A tryptophan sits on a short helix of the target, a bacterial DUF2063 domain-containing protein, with hydrophobic strand residues to one side and an arginine a turn away. The starting design is a 76-residue minibinder that lays its second helix across this site. All structures and binding outcomes here come from computer prediction, and none has been measured in an experiment.

Target sequence: MRPSPATNLSWLLSARVFLPGSPPSSLPLSAAQAAGAGLALAATPARLHPSAHLFWFDWTAPSLWLAHRYPSEQQDLSWRSEPEGLLIHRPGAEVRARRLSRTEWVFLDACRKGRPFGVASLAARSVRPMADISSLFADLIALGSFDSAGLRSHRP

Starting binder: QFSFENSTFSFKKDEKNLSIEEKEKLFDRRVKKHRKKVRAELAKTMSPKEVEEKLKELKRNYFLLETVYYRLLFEA

Computed backbone of the complex, before any changes:
Amino acid sequence: MRPSPATNLSWLLSARVFLPGSPPSSLPLSAAQAAGAGLALAATPARLHPSAHLFWFDWTAPSLWLAHRYPSEQQDLSWRSEPEGLLIHRPGAEVRARRLSRTEWVFLDACRKGRPFGVASLAARSVRPMADISSLFADLIALGSFDSAGLRSHRP
Amino acid sequence: QFSFENSTFSFKKDEKNLSIEEKEKLFDRRVKKHRKKVRAELAKTMSPKEVEEKLKELKRNYFLLETVYYRLLFEA
């Protein structure tokens, strides 16, 4: 018996949920580790931080949810039919949430699937050919989006 | 860097220990207040039927997102 007005399939199609394991000691990938991989980074299989949950909505539900979670006197409750992504994760002590552009979401979704970072970059450029991948990647690293255990670099 | 996640709606120690039922009631209260504001905005461009359909979708989306948020918050 389902109390929801929408089916479970419709719900799943409206949001993409990546349920975590319970990874209490997983460290996020650092900028130093990525730099240490050097030219090999593009061929390196990506792994999202185990706490990462990615969502994609057909409309501005993430913006509205963030306005609900973090109310302000000057919040914008505009509805738009523009799709939005959302990352919810806990790379350190605090749960964090951030809206994702389509380009960022496509990059992260490829990484969630274990694709090499180079393949994730190509996927992002298929959506936005002029994307600044270096800046996008640096921002996502700073957010703690990736698992340090996914990088196979040798430390000197 | 994302300190806004610790705004006035961030859950304090006493809220972290709420039962599932109490958390659902808090969630419903927040959604109801927010839903009133969103309804007014949606009504600018949508029929009453479309507004109610979008509000139902919003409530389901919020419940999903809040569930993930709370799960992460309480997994120490």
């Amino acid at each position: 018996m389902r109390p929801s007005p929408a089916t479970n399939l419709s719900w799943l199609l409206s949001a993409r949920v990546f349920l975590p394991g319970s990874p209490p000691s997983s460290l996020p990938l650092s900028a130093a580790q990525a730099a240490g991989a050097g030219l090999a980074l593009a061929a390196t299989p990506a792994r999202l931080h185990p706490s990462a949950h990615l969502f994609w909505f057909d409309w501005t539900a993430p913006s509205l949810w963030l306005a609900h979670r973090y109310p302000s006197e000057q919040q914008d409750l505009s509805w738009r039919s523009e799709p939005e992504g959302l990352l919810i994760h806990r790379p350190g002590a605090e749960v964090r949430a951030r809206r994702l552009s389509r380009t960022e979401w496509v990059f992260l979704d490829a990484c969630r699937k274990g694709r090499p970072f180079g393949v994730a970059s190509l996927a992002a450029r298929s959506v936005r050919p002029m994307a600044d991948i270096s800046s996008l990647f640096a921002d996502l690293i700073a957010l703690g989006s990736f698992d340090s255990a996914g990088l196979r670099s040798h430390r000197p | 860097q994302f300190s806004f996640e610790n705004s006035t709606f961030s859950f304090k120690k006493d809220e972290k220990n709420l039962s599932i039922e109490e958390k659902e009631k808090l969630f419903d209260r927040r959604v109801k207040k927010h839903r009133k504001k969103v309804r007014a905005e949606l009504a600018k461009t949508m029929s009453p039927k479309e507004v109610e359909e979008k509000l139902k979708e919003l409530k389901r989306n919020y419940f999903l997102l809040e569930t993930v948020y709370y799960r992460l918050l309480f997994e120490a």

Each mutant is made from the best design so far, the incumbent, and compared with it. Swaps are always in the binder.

The first mutant has alanine in place of Leu64 and glutamate in place of Leu65. Both leucines touch target Phe55, and Leu65 also reaches the target's Phe57, Trp65, Leu86 and Ile88. It scores far below the starting design. No reliable pose emerges, probably because a carboxylate is costly to bury in so hydrophobic a patch, although the alanine may contribute.

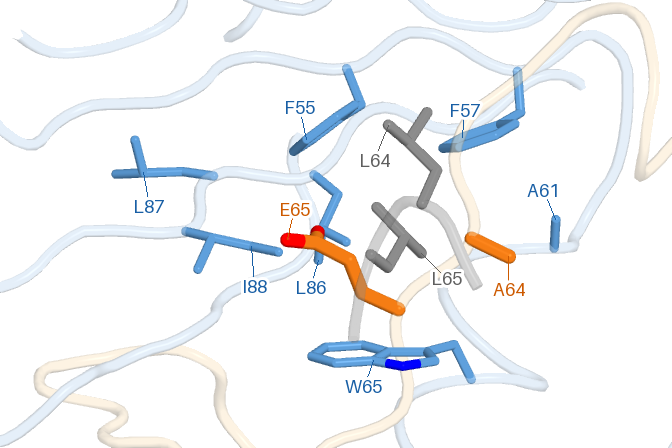
Glutamate in place of Leu65 and alanine in place of Leu64, overlaid on the earlier pose near target Phe55, Phe57 and Trp65, with old side chains gray, new ones orange and target residues blue. Throughout, dashed lines are the polar contacts of just the one model drawn; only those that persist from model to model count as bonds in the text.

Next come phenylalanine in place of Ser7, a loop residue with no steady partner, and tryptophan in place of Asn61, which rests on target Phe57. The pair scores below the incumbent. Phe7 finds the target's Leu66, Tyr70 and Ala97, and Trp61 stays on Phe57, but the binder shifts and its Val68 leaves target Phe55. The added bulk may gain peripheral contacts at the expense of the helix's fit.

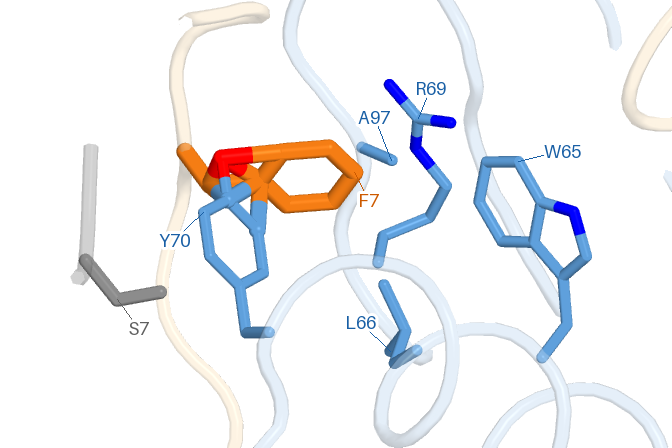
Phenylalanine in place of Ser7, near target Leu66, Tyr70 and Ala97.

Isoleucine in place of Leu58, which lies against target Trp59, is paired with leucine in place of Arg60, which has no lasting contact. This mutant scores about level with the incumbent and is not kept. Ile58 still meets Trp59 and Leu60 remains unengaged, suggesting that a similarly sized hydrophobic side chain can serve at position 58.

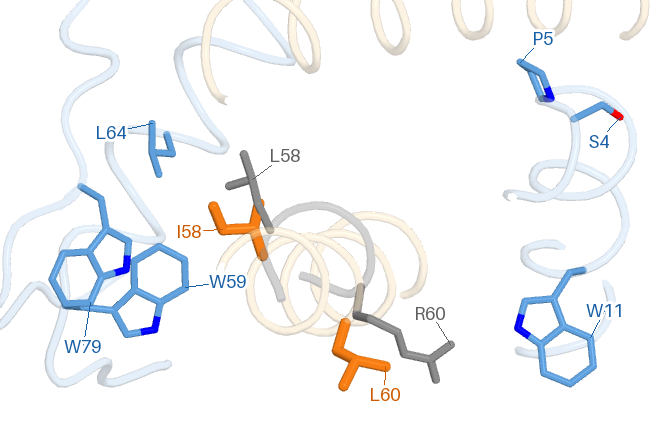
Isoleucine in place of Leu58 and leucine in place of Arg60, with target Trp59, Leu64 and Trp79.

Aspartate in place of Leu65 alters the contact with the hydrophobic patch, while methionine in place of Glu66 replaces a residue that hydrogen-bonds to target Trp65 and forms a salt bridge with target Arg69. The result scores far below the incumbent, and the binder cannot be placed with confidence. Burying a charge and losing those polar bonds are both plausible causes.

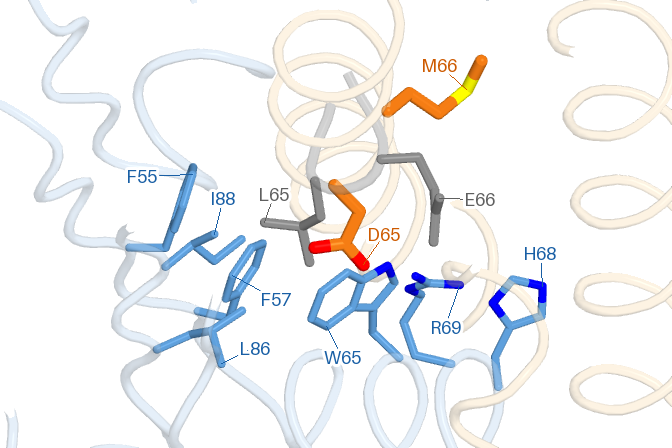
Aspartate in place of Leu65 and methionine in place of Glu66, overlaid on the earlier pose near target Phe55, Trp65 and Arg69.

Proline in place of Ser10, in the loop, and leucine in place of Phe27, in the first helix, change residues with no steady hold on the target. The mutant scores above the incumbent and takes over. Pro10 settles against target Arg69 and Tyr70, while Leu27 stays out of contact, and in the shifted pose binder His34 reaches target Ala67. Proline may stiffen the loop usefully, but neither swap is tested alone.

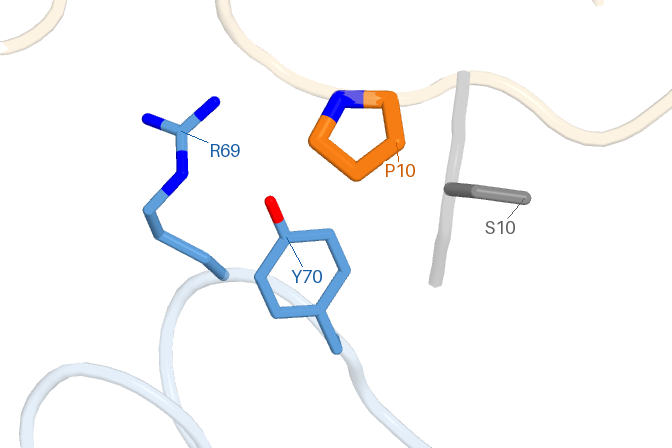
Proline in place of Ser10, beside target Arg69 and Tyr70.

The following mutant carries tyrosine in place of Glu15, an unengaged loop residue, and glutamate in place of Leu64, which touches target Phe55. It scores below the incumbent. Tyr15 finds no stable partner, Glu64 remains against Phe55, and the binder's His34 and Tyr62 lose their hydrogen bonds to the target backbone. A carboxylate is probably a poorer neighbor than leucine for that aromatic ring.

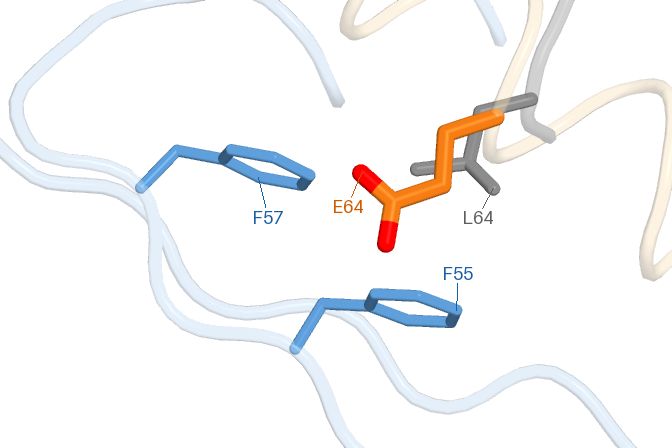
Glutamate in place of Leu64, beside target Phe55 and Phe57.

Phenylalanine in place of Tyr62 comes with aspartate in place of Tyr70. Binder Tyr62 lies against the target's Leu64, Trp65 and His68 and hydrogen-bonds to that leucine's backbone; binder Tyr70 touches target Leu12. Together the swaps score below the incumbent. Phe62 keeps the ring contacts but has no hydroxyl to make the bond, and Asp70 has no steady partner, so either loss could be responsible.

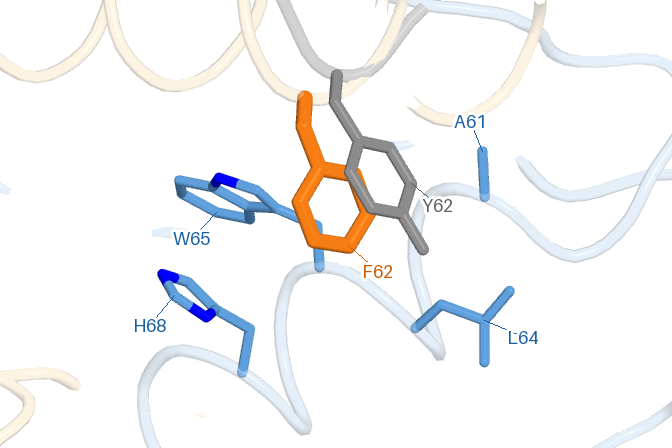
Phenylalanine in place of Tyr62, with target Leu64, Trp65 and His68.

Two earlier swaps now meet: tyrosine in place of the unengaged Glu15, and aspartate in place of Tyr70, the neighbor of target Leu12. This combination scores above the incumbent, and both are carried forward. Tyr15 now lies on target His68 and Arg69, and Asp70 forms a salt bridge with that arginine. The pose also brings binder Leu26 onto target His68 and binder Leu27 onto target Leu64. Each swap previously appeared in a losing mutant, so either their former companions were costly or these two depend on each other.

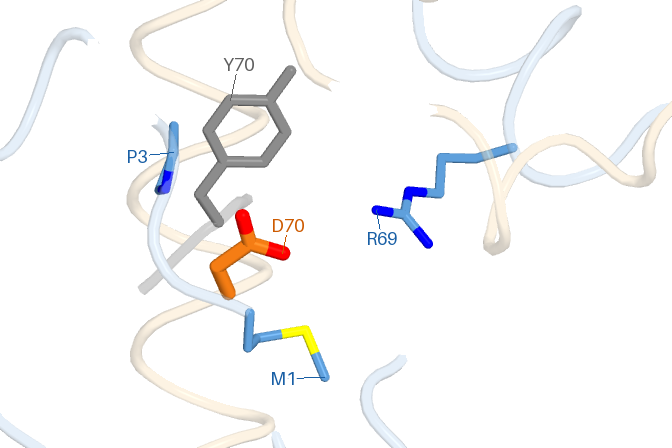
Aspartate in place of Tyr70, with target Arg69, Met1 and Pro3.

Leucine in place of Lys16, which grazes target Arg69, accompanies histidine in place of Tyr69, which contacts the target's Trp65, Arg69 and Val95 and hydrogen-bonds to the arginine. The mutant scores below the incumbent. Both new residues keep the old contacts, and although binder Val31 slips off target Trp79, the contacts offer no clear explanation.

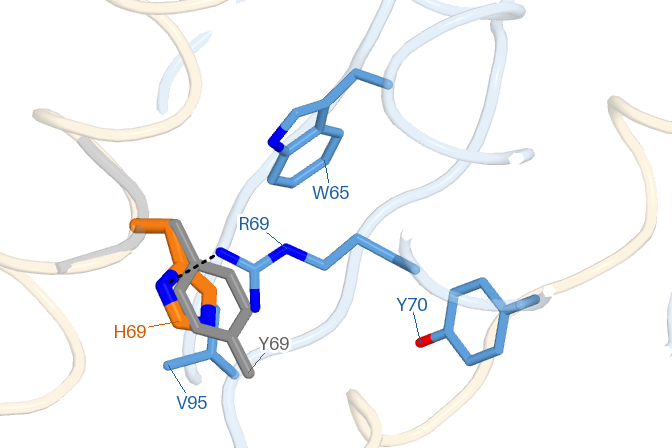
Histidine in place of Tyr69, among target Trp65, Arg69 and Val95.

Asparagine in place of Lys54 and histidine in place of Glu57 both fall near target Asp58. The lysine forms a salt bridge with it and leans on target Trp59, whereas the glutamate brings a like charge close. This design scores far below the incumbent and yields no trustworthy pose. Losing the lysine's attraction is a likely cause, though histidine may also fit poorly.

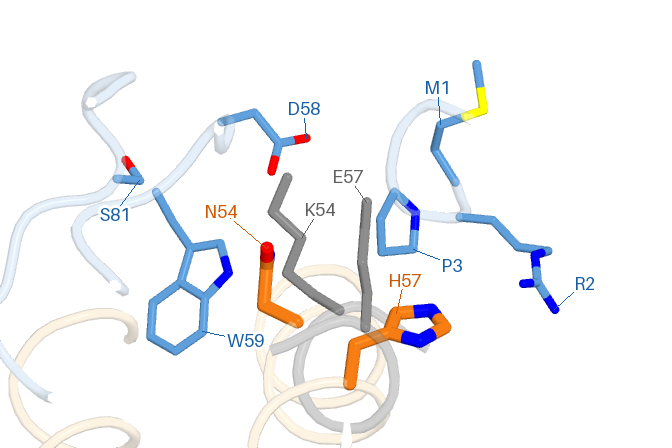
Asparagine in place of Lys54 and histidine in place of Glu57, near target Asp58 and Trp59.

With valine in place of Leu26 and serine in place of Asp70, the partners of target His68 and Arg69, respectively, both become shorter. The mutant scores far below the incumbent. Neither new side chain holds a steady contact, and binder Tyr15 also leaves His68. Reach at one position, charge at the other, or both, seem to hold the binder against this target helix.

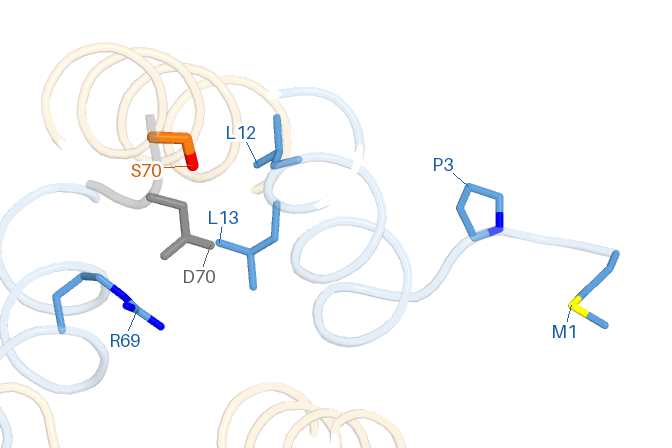
Serine in place of Asp70, with target Arg69, Leu12 and Leu13.

Glutamine in place of Val38 is tried with tryptophan in place of Leu72. The valine touches target Trp59 and Trp79; the leucine nestles among the target's Ser51, His53, Ile88, His89 and Val95, its backbone hydrogen-bonded to Arg90. The pair scores far below the incumbent, with no dependable pose. Tryptophan may be too large for that niche, and polar glutamine may suit the aromatic surface poorly.

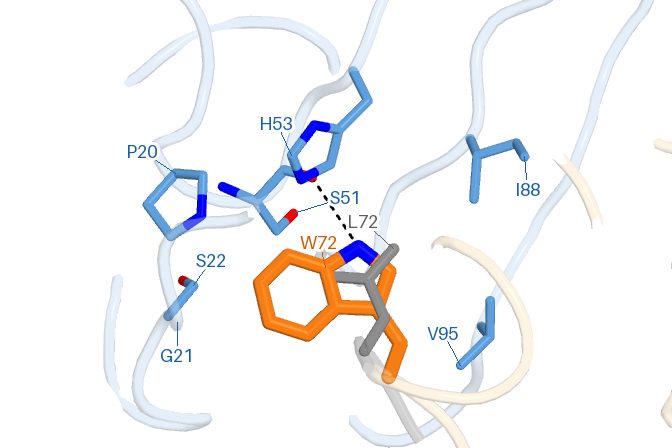
Tryptophan in place of Leu72, near target Ser51, His53, Ile88 and Val95.

Another mutant has leucine in place of Val31, which touches target Trp79, and asparagine in place of Leu58, which by now spans the target's Trp59, Thr60, Ala61 and Leu64. It scores far below the incumbent. Leu31 loses its hold and Asn58 retains only Trp59. A polar amide probably cannot stand in for leucine here, though the larger residue at 31 may also displace the binder.

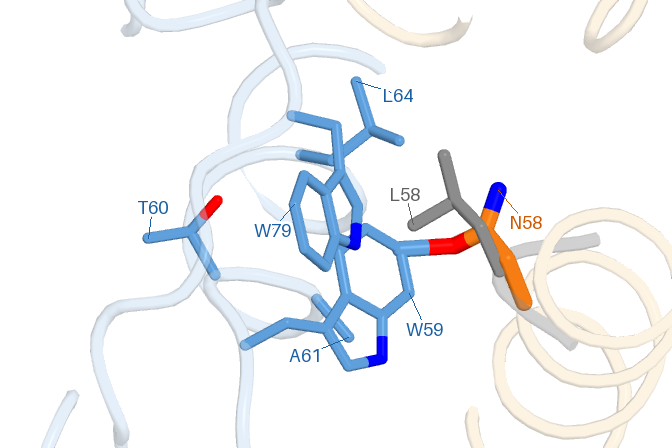
Asparagine in place of Leu58, with target Trp59, Thr60, Ala61 and Leu64.

Alanine in place of Leu58 revisits that surface, alongside glutamine in place of Asp70, the salt-bridge partner of target Arg69. These swaps score far below the incumbent. Ala58 touches target Trp59 and Trp79 but gives up the leucine's other neighbors, and Gln70 only brushes the arginine. This fits a need for hydrophobic bulk at 58 and negative charge at 70, without separating the two.

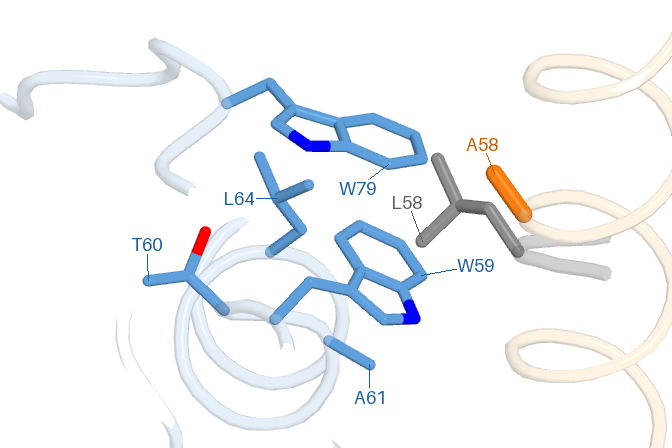
Alanine in place of Leu58, with target Trp59, Ala61 and Trp79.

Serine in place of Thr67, which has no regular contact, joins aspartate in place of Tyr69, whose ring lies on the target's Trp65, Arg69 and Val95. The design scores far below the incumbent. Asp69 stays by Trp65 and gains a salt bridge with Arg69, but no longer reaches Val95. The new charge pair apparently does not repay the loss of a broad aromatic surface.

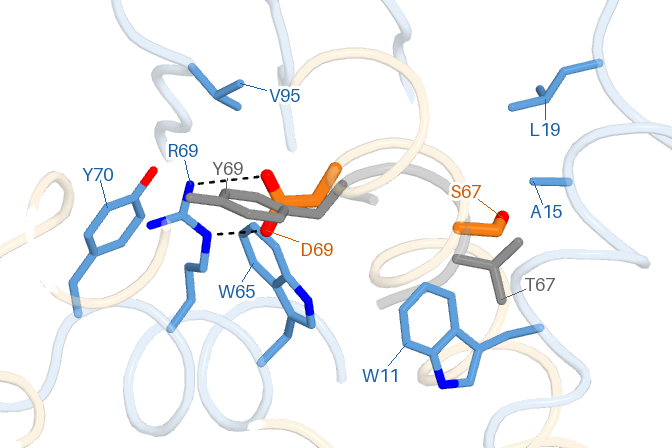
Aspartate in place of Tyr69 and serine in place of Thr67, with target Trp65, Arg69 and Val95.

Next are leucine in place of Tyr15, which covers target His68 and Arg69, and glutamine in place of Glu41, which rests on target Arg80. Their mutant scores far below the incumbent. Leu15 hardly reaches Arg69, Gln41 moves to target Trp79, and the binder's Leu26 and Leu27 lose their contacts. The tyrosine ring may help seat that side of the binder, although the lost charge at 41 could matter too.

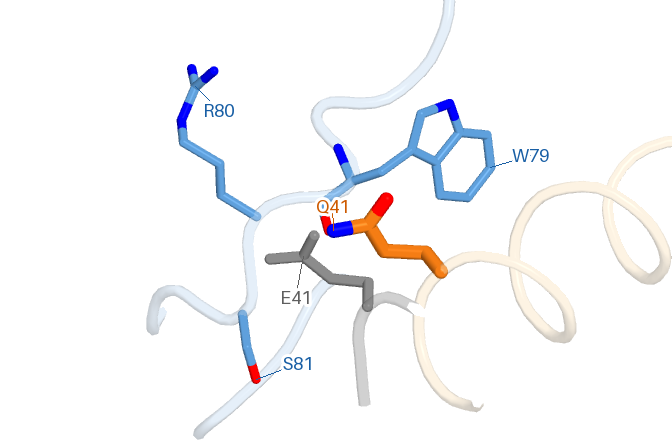
Glutamine in place of Glu41, near target Trp79, Arg80 and Ser81.

Methionine in place of Gln1, at the unengaged start of the chain, comes with glutamine in place of Glu57, whose charge sits close to target Asp58. The mutant scores above the incumbent and replaces it. Met1 makes no steady contact, and Gln57 just grazes Asp58. Relief of repulsion between the acids, with binder Lys54 left intact, is the likeliest reason, though a contribution from methionine cannot be excluded.

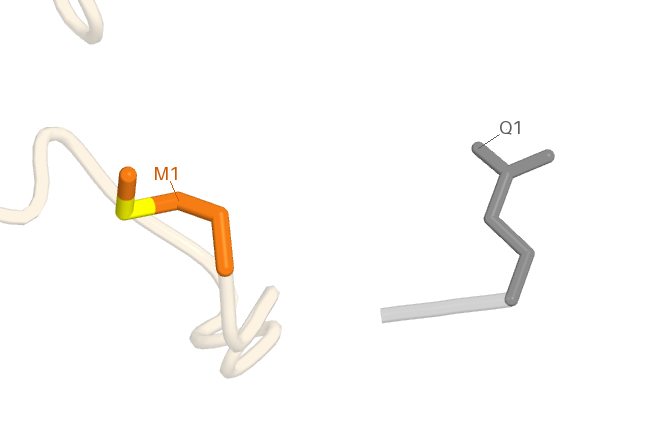
Methionine in place of Gln1, with no target residue near enough to be drawn.

Isoleucine in place of Ser3, a loop residue without a partner, is combined with phenylalanine in place of Tyr62, which now hydrogen-bonds to target His68. This pairing scores far below the incumbent. Phe62 keeps the ring contacts with the target's Leu64, Trp65 and His68, but the bond is gone and binder Tyr15 comes away from the target. Both mutants lacking this hydroxyl fare worse, which suggests that it helps set the pose.

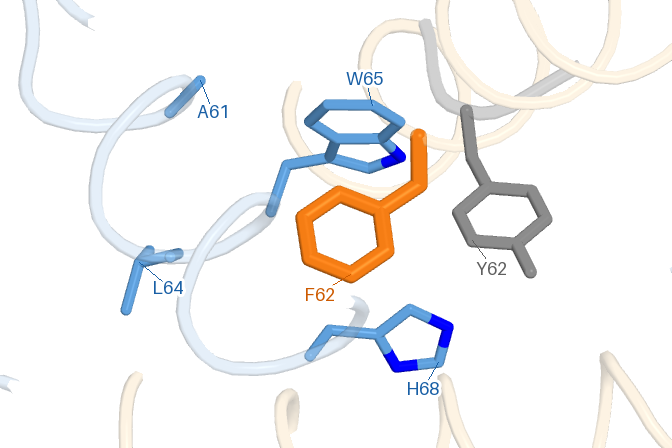
Phenylalanine in place of Tyr62, among target Ala61, Leu64, Trp65 and His68.

Leucine in place of Lys54 changes the partner of target Asp58 and Trp59, and aspartate in place of Leu72 changes the residue tucked against target His53, Ile88 and Val95. The mutant scores far below the incumbent, and its placement is uncertain. Removing a salt bridge and pushing a charge against hydrophobic residues could each explain that.

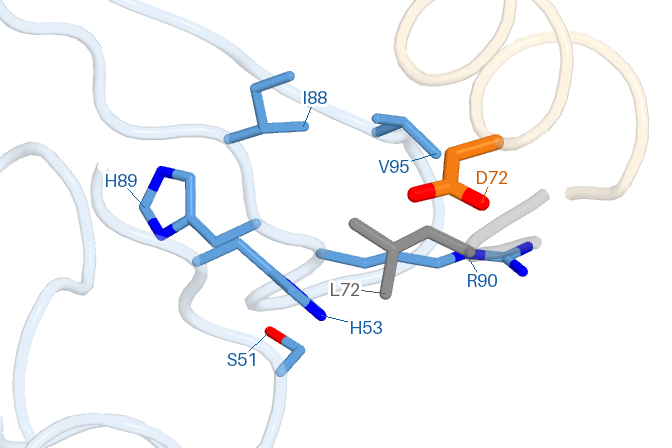
Aspartate in place of Leu72, overlaid on the earlier pose near target His53, Ile88 and Val95.

The best design overall is the incumbent carrying Met1, Pro10, Tyr15, Leu27, Gln57 and Asp70. It scores far above the starting design, and its interface is predicted with confidence.

Final binder: MFSFENSTFPFKKDYKNLSIEEKEKLLDRRVKKHRKKVRAELAKTMSPKEVEEKLKQLKRNYFLLETVYDRLLFEA

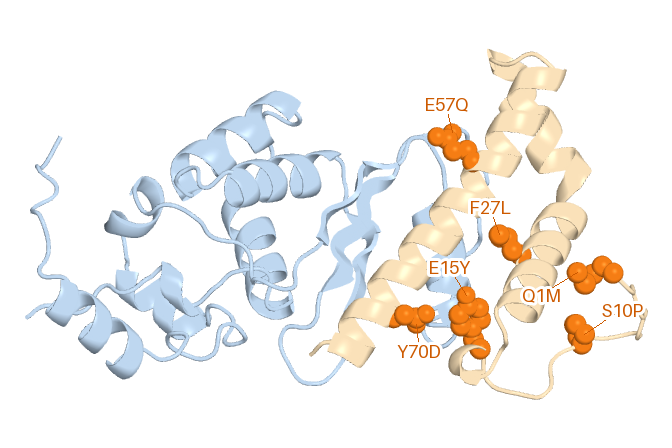
The whole final complex, with the target pale blue, the binder pale orange and the side chains that differ from the start as orange spheres.

Against this target, the predictions favor a helix with a hydrophobic face. The binder's Leu64, Leu65, Val68 and Leu72 cover the strand surface around target His53, Phe55, Phe57 and Ile88. A leucine-sized hydrophobic residue at binder position 58, helped by Val31 and Val38 from the first helix, covers the region of target Trp59 and Trp79. Around target Trp65, the favored binder has tyrosines at 62 and 69 and a hydrogen-bonding glutamate at 66, while its Tyr15 and Leu26 lie against target His68.

At the rim, the predictions favor complementary charge: binder Lys54 and a neutral glutamine at 57 near target Asp58, and acids at binder positions 66 and 70 toward target Arg69, although the Asp70 salt bridge is not a steady feature of the final model. They disfavor acids on the hydrophobic face, a small or polar residue at 58, tryptophan at 72, a smaller side chain at 69 and loss of the hydroxyl at 62. Because the swaps come in pairs, each of these preferences is an inference about predicted binding.